Designing a nanobody against an Acidobacteriota response regulatory domain

A leucine on one of the target's strands offers a binder both a greasy side chain and a backbone to pair with. The target is a response regulatory domain-containing protein from an Acidobacteriota bacterium. All structures and binding outcomes here are computed, not measured.

Target: MQWLGPDIVAKYESSRWPVLLSVCPNLDRMQSREHALLAAGYVVASASTLTAAKEMSQLCQFDIVLLDHECASDDGAKSIQQHHVSVLLESGTTERQLLSHLSQLLQVASASAAVH

Starting nanobody: QVQLVESGGGSVQAGGSLRLSCAASGKIISNYPMGWFRQAPGKEREGVAALIRFSGITYYADSVKGRFTVSLDNAKNTVYLQMNSLKPEDTALYYCAALRPVLSPEGLSLVPEYWGQGTQVTVSA

Co-folded model of the target and the binder:
């Protein structure tokens, strides 16, 4: 699955759910990661190159870009990092750890503000 | 381009209050987690407070819990640090920072990527 079309943007605007762009050069890891994110309920599109990711970001607005460690140091990533909040996924991070830590990052603000 | 401008520093007697402001520019910066750091003379720079803008979750150093409050005005793209019950040990140069999230086997880290120039806070006994 190379990317999701405009339906992702419409769902994000109506649900307040963050729309994710996952960039991963390893196709097996990209697909497995996308499956895990979709199963957890996220709205996500995936790209296997920074060129594809840039093109997708011109078609859809993404809240967060997940950058695999294999692409994060590439000069092409600088453009994405300047225009998007990017999250670096370091080597060795499991899908379970990704989901757990991403959930910590993206929890709904209104409920958390009320606790304080 | 990302720019962070702190203001609101000054001198105050112990027990007093100050509110620091950090005005951020750039559409991208409005979504970044933000933090306040400080550096006292002869000490290393330390984290004071952080705000995860997506969730509204806040973090505080133990030394400031209950006295400092971080908050956000989205319309002005400005983050505040309200400092109450100030102590002489709060004297420091205070910095605002935009934080890049890093996910690793160790957990979620918030790494300063963009810094302001700092604003001085001086608390006299």
């Amino acid at each position: 699955m190379q990317w999701l079309g405009p339906d992702i943007v419409a769902k994000y605007e109506s649900s307040r759910w963050p729309v994710l762009l996952s960039v991963c050069p390893n196709l097996d890891r990209m697909q497995s990661r996308e499956h895990a994110l979709l199963a957890a309920g996220y709205v996500v599109a995936s790209a296997s190159t920074l060129t594809a990711a840039k093109e997708m970001s011109q078609l859809c607005q993404f809240d967060i870009v997940l950058l695999d460690h294999e692409c994060a140091s590439d000069d092409g990533a600088k453009s994405i990092q300047q225009h998007h909040v990017s999250v670096l996924l370091e080597s060795g991070t499991t899908e379970r750890q990704l989901l757990s830590h991403l959930s910590q990052l993206l929890q709904v603000a209104s409920a958390s503000a009320a606790v304080h | 381009q990302v720019q962070l401008v702190e203001s609101g520093g000054g001198s105050v007697q112990a027990g007093g209050s100050l509110r620091l402001s950090c005005a951020a520019s750039g559409k991208i910066i409005s979504n970044y987690p933000m933090g306040w750091f400080r550096q006292a003379p002869g000490k290393e720079r330390e984290g004071v407070a952080a705000l995860i803008r997506f969730s509204g979750i806040t973090y505080y150093a133990d030394s400031v819990k209950g006295r400092f409050t971080v908050s956000l005005d989205n319309a002005k793209n400005t983050v505040y640090l309200q400092m109450n019950s100030l102590k002489p040990e709060d004297t420091a140069l205070y910095y605002c920072a935009a934080l890049r999230p890093v996910l690793s086997p160790e957990g979620l880290s918030l790494v300063p990527e963009y810094w302001g120039q700092g604003t001085q806070v001086t608390v006299s006994a």

Numbering runs sequentially along each chain, not by an antibody scheme. Initially, the binder's CDR3 hydrogen-bonds to the backbone of that leucine, Leu88, and of the target's Glu90, while CDR2 meets a helix around the target's Leu105.

Step 1. Problem: Which binds more strongly, the starting design or its I28S variant? Solution: The starting design, by prediction. Its Ile28, in CDR1, has no steady target contact, and the serine variant cannot be placed reliably, so contacts leave the loss unexplained.

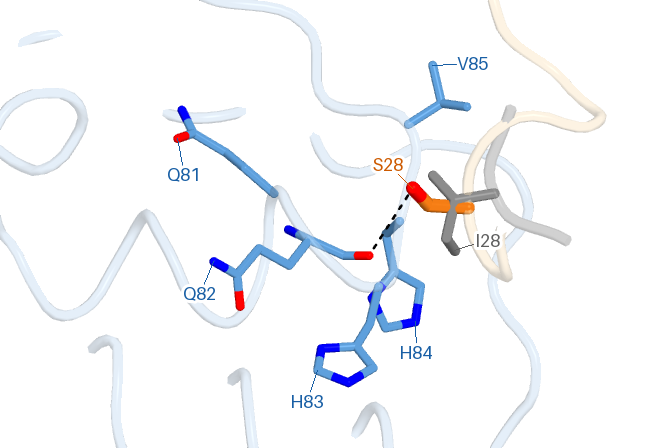
I28S near the target's Gln82, His83 and His84, with the old side chain gray, the new one orange and target residues blue. In every panel, a dashed line is a polar contact in that particular model; only those that persist from model to model count as bonds in the text.

Step 2. Problem: How does R100V stack up against the starting design? Solution: Far ahead in predicted binding, and it is kept. In CDR3, Arg100 only grazes the target, whereas valine rests against the target's Leu88. The binder shifts, and its Tyr32 gains hydrogen bonds to the backbone of the target's His84 and Ser86. A compact, nonpolar side chain probably suits this spot better than a long, charged one.

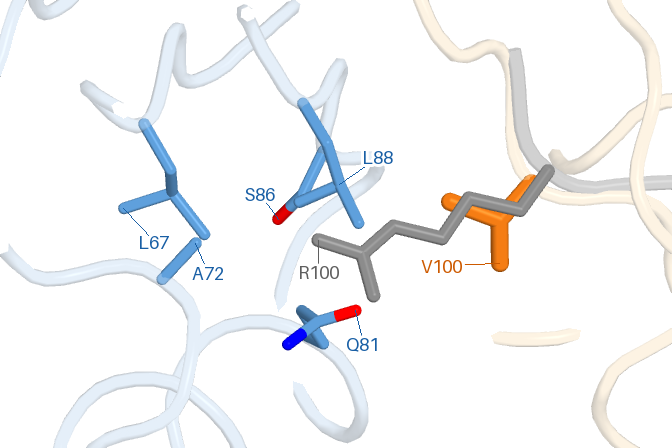
R100V with the target's Gln81, Ser86 and Leu88.

Step 3. Problem: Does L108P outperform the best design so far? Solution: No, it is predicted to underperform badly. CDR3's Leu108 lies against the target's Gln104 and Leu105; proline trades Leu105 for His101. The binder moves, and CDR2 loses the target's Ile64 and Val108. Proline may be too short and rigid here.

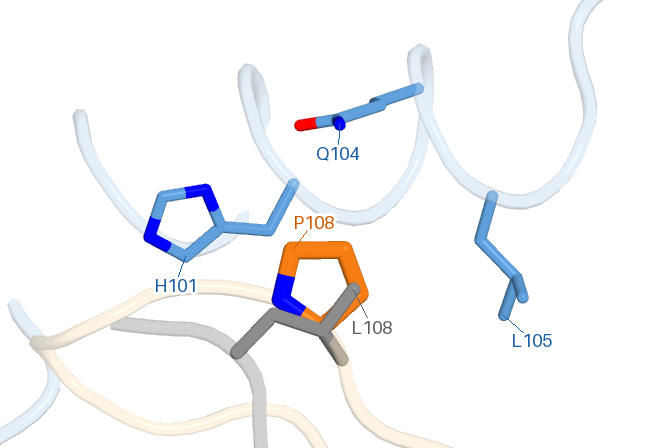
L108P with the target's His101, Gln104 and Leu105.

Step 4. Problem: Following S104Y and S109P, how does binding compare? Solution: It is predicted to be far worse. In CDR3, Ser104 touches the target's Glu90, while Ser109 has no steady partner. The variant has no dependable placement; added bulk or a stiffened loop could be responsible.

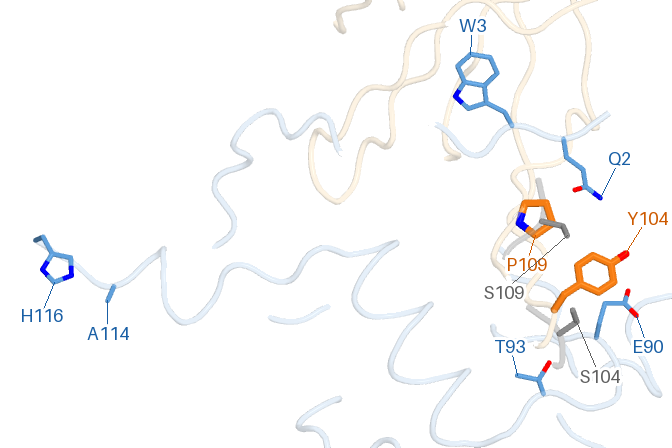
S104Y and S109P, with target residues including Glu90 and Thr93.

Step 5. Problem: Which binds more strongly, P101I or the best design so far? Solution: The variant appears stronger in the model and is carried forward. Like proline, this CDR3 isoleucine contacts the target's Val87 and Leu105 and pairs with Leu88's backbone. The binder shifts, and its Asn31 engages the target's Gln82, His83 and His84 as its Ile28 lets go. Isoleucine's preference for extended backbone may help.

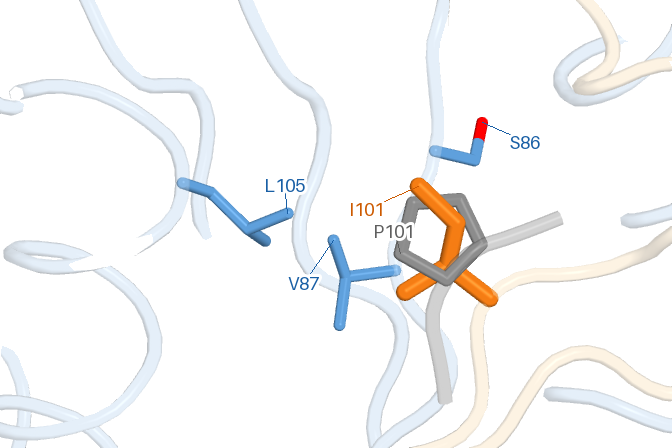
P101I with the target's Ser86, Val87 and Leu105.

Step 6. Problem: How does I57A stack up? Solution: Roughly level in predicted binding, so it is not adopted. CDR2's Ile57 leans on the target's Leu105 and Val108, while alanine merely brushes Ala10. Those isoleucine contacts seem dispensable.

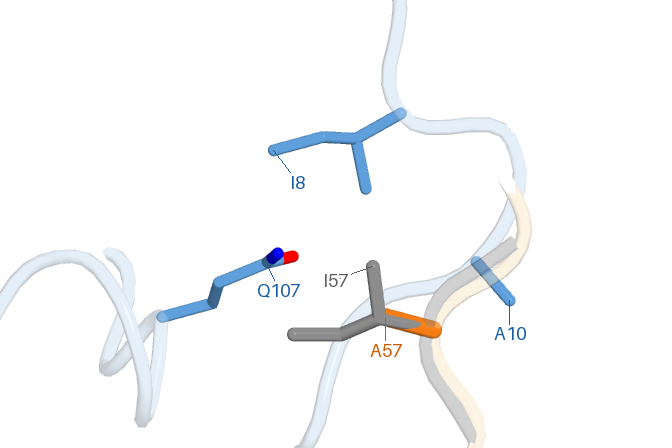
I57A with the target's Ile8, Ala10 and Gln107, the old binder laid onto the new pose.

Step 7. Problem: Do Y32F and L108G together beat the best design so far? Solution: No, predicted binding falls. Phenylalanine keeps Tyr32's contacts with the target's Gln81 and Gln82, but glycine gives up the target's Leu105 and scarcely reaches His101. The missing leucine is the likelier cause, though the pair cannot establish that.

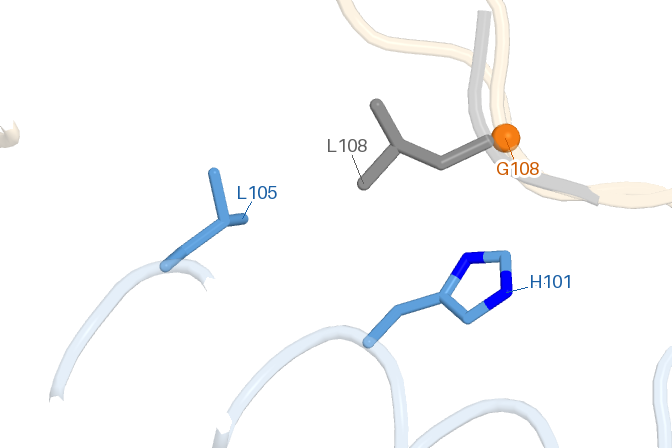
L108G with the target's His101 and Leu105.

Step 8. Problem: After Y32Q and Y114S, how does the binder compare? Solution: It is expected to bind far worse. Glutamine hardly reaches the target's Gln81 and Gln82, where Tyr32 rests, and serine drops CDR3 Tyr114's hydrogen bond to Gln82. The binder shifts, losing the salt bridge from its Glu113 to the target's Lys78. Either tyrosine, or both, may anchor this edge.

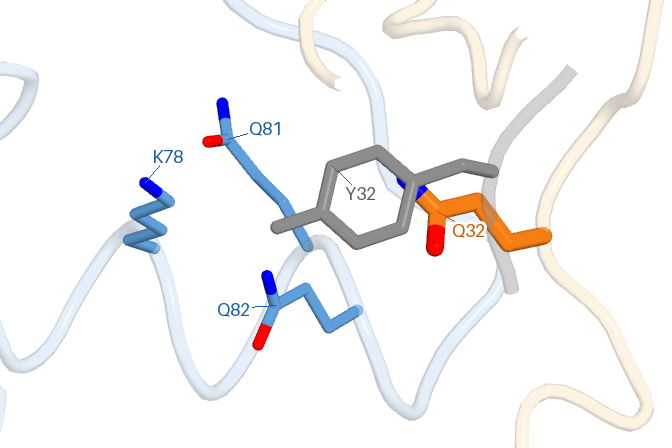
Y32Q with the target's Lys78, Gln81 and Gln82.

Step 9. Problem: Which is stronger, the best design so far or the variant with I101N and L103Y? Solution: The existing design, by a wide predicted margin. Its Ile101 covers the target's Val87 and Leu105, and its Leu103 nestles among the target's Leu89, Thr93, Leu98 and His101. The variant cannot be positioned with confidence. Asparagine may be too polar, or tyrosine too large.

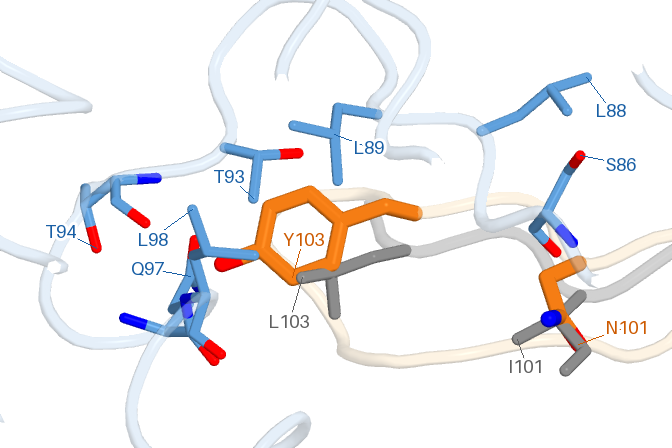
I101N and L103Y near the target's Leu88, Leu89 and Leu98, the variant laid onto the earlier design's pose.

Step 10. Problem: Where does L108W stand on binding? Solution: About level by prediction, so leucine stays. Tryptophan retains the target's His101 and Leu105 and adds Gly5 and Ile8. However, the binder's Leu103 loses the target's Leu98, and its Glu106 approaches the like-charged target Glu90. Gains and losses may cancel.

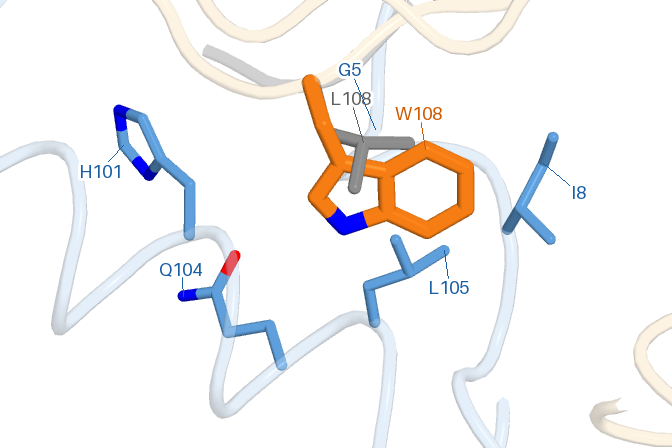
L108W with the target's Gly5, Ile8, His101 and Leu105, the old binder laid onto the new pose.

Step 11. Problem: Does combining L103D and L108V improve on the best design so far? Solution: No, it underperforms in the model. Aspartate preserves the backbone pairing and hydrogen-bonds to the target's His101, but abandons Leu89, Thr93 and Leu98. Valine reaches the target's His101 but not Leu105. Both edits shed hydrophobic contact, which the new bond apparently cannot replace.

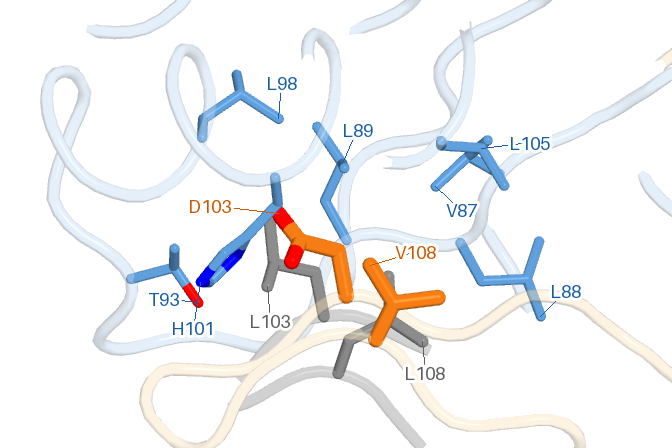
L103D and L108V with the target's Leu89, Leu98, His101 and Leu105.

Step 12. Problem: Following F54W and I57V, how does binding compare? Solution: It is predicted to weaken. In CDR2, tryptophan keeps Phe54's contact with the target's Val85 but swaps Ile64 for Ala10, and valine leaves the target's Leu105 and Val108. Since alanine is tolerated at 57, the bulky tryptophan is the stronger suspect, though it is not tested alone.

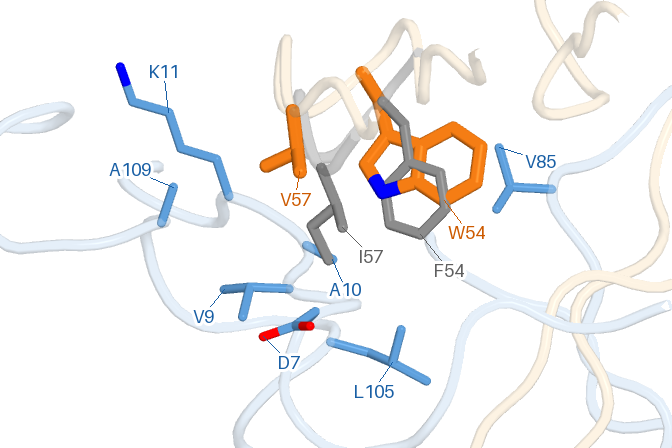
F54W and I57V with the target's Asp7, Ala10, Val85 and Leu105.

Step 13. Problem: Which binds more strongly, L108S or the best design so far? Solution: The leucine version, as modelled. Serine loses the target's Leu105 and only skims Gly5, Pro6 and His101. Across the variants, binder position 108 seems to need a hydrophobic side chain long enough to reach Leu105.

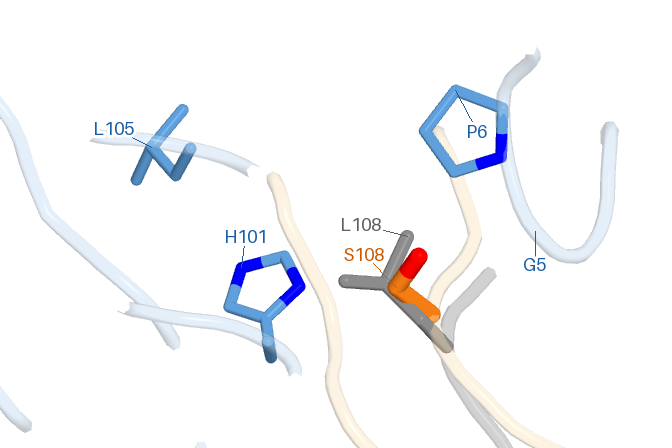
L108S with the target's Gly5, Pro6, His101 and Leu105.

Step 14. Problem: How does P33N measure up? Solution: Far behind in predicted binding. Neither residue at this CDR1 position steadily touches the target, yet the binder shifts. Direct contacts do not explain the drop; proline may hold the loop in shape.

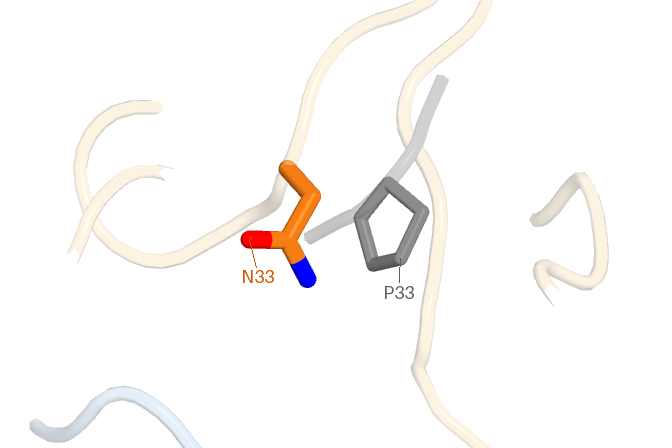
P33N, with no target residue close enough to be drawn.

Step 15. Problem: Do S30D and F54I together outperform the best design so far? Solution: Yes, by prediction, and both are kept. CDR1's position 30 just grazes the target's Val85 either way. Isoleucine at 54 holds Val85 and exchanges the target's Ile64 for Leu106, while a shift brings the binder's Ile52 and Ser55 against the target's Leu105. A smaller hydrophobe may seat CDR2 better, but neither edit is isolated.

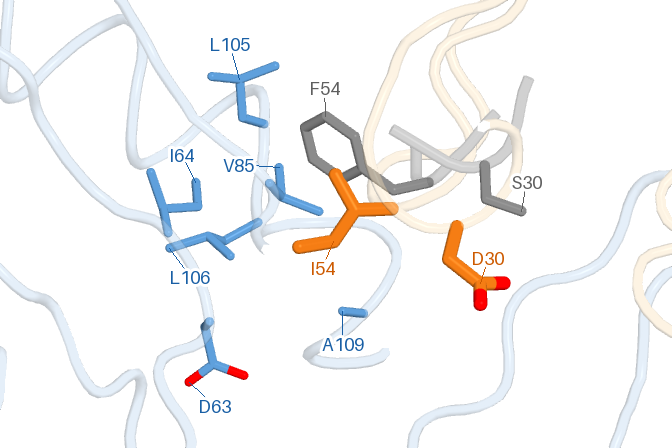
S30D and F54I with the target's Ile64, Val85, Leu105 and Leu106.

Step 16. Problem: With N31H and I52L, how does the binder compare? Solution: It is predicted to bind worse. Histidine keeps Asn31's neighbors, but its hydrogen bond moves from the backbone of the target's Gln82 to that of His83. Leucine nearly loses Ile52's contact with the target's Leu105, and the binder shifts. Either change in shape could spoil the fit.

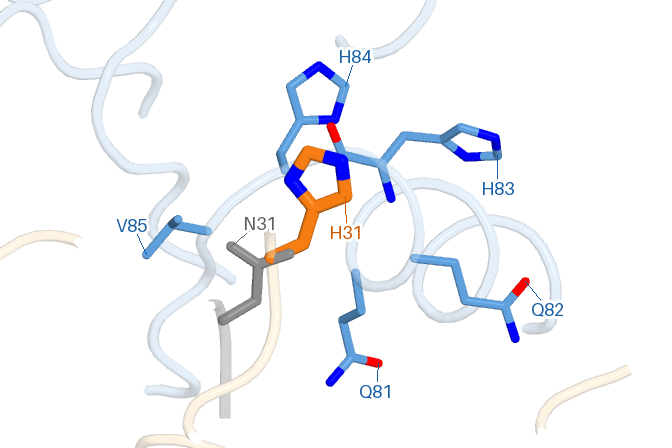
N31H with the target's Gln82, His83 and His84.

The best design overall comes from step 15 and carries S30D, F54I, R100V and P101I. It is predicted to bind far better than the start, with a confidently modelled interface.

Final nanobody: QVQLVESGGGSVQAGGSLRLSCAASGKIIDNYPMGWFRQAPGKEREGVAALIRISGITYYADSVKGRFTVSLDNAKNTVYLQMNSLKPEDTALYYCAALVIVLSPEGLSLVPEYWGQGTQVTVSA

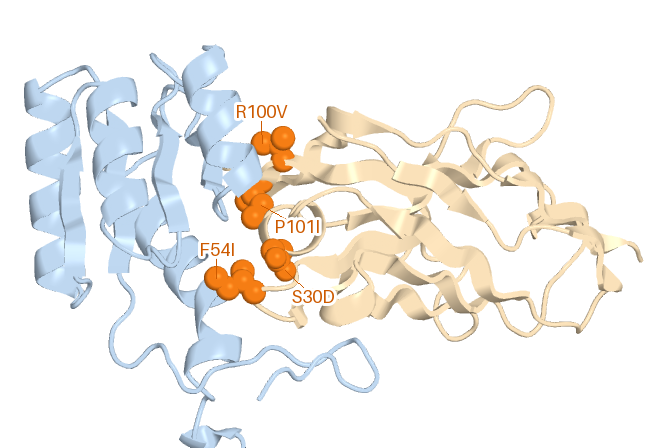
The final complex, with the target pale blue, the binder pale orange and side chains that differ from the start as orange spheres.

What does this target want? The predictions favor CDR3 backbone pairing with the target's Leu88 and Glu90, supported by hydrophobic binder side chains: valine at 100 against Leu88, isoleucine at 101 against Val87, and leucine at 103 among Leu89 and Leu98. Binder position 108 does best with leucine or tryptophan reaching the target's Leu105. With less certainty, they favor isoleucines at 52 and 54 against the target's Leu105 and Leu106, and Asn31, Tyr32 and Tyr114 around the target's polar Gln82.

The predictions argue against arginine at binder position 100, short side chains or proline at 108, and replacing Pro33 with asparagine or Ile28 with serine. Paired edits also caution against polar residues at 101 or 103 and added bulk at 54 or 104.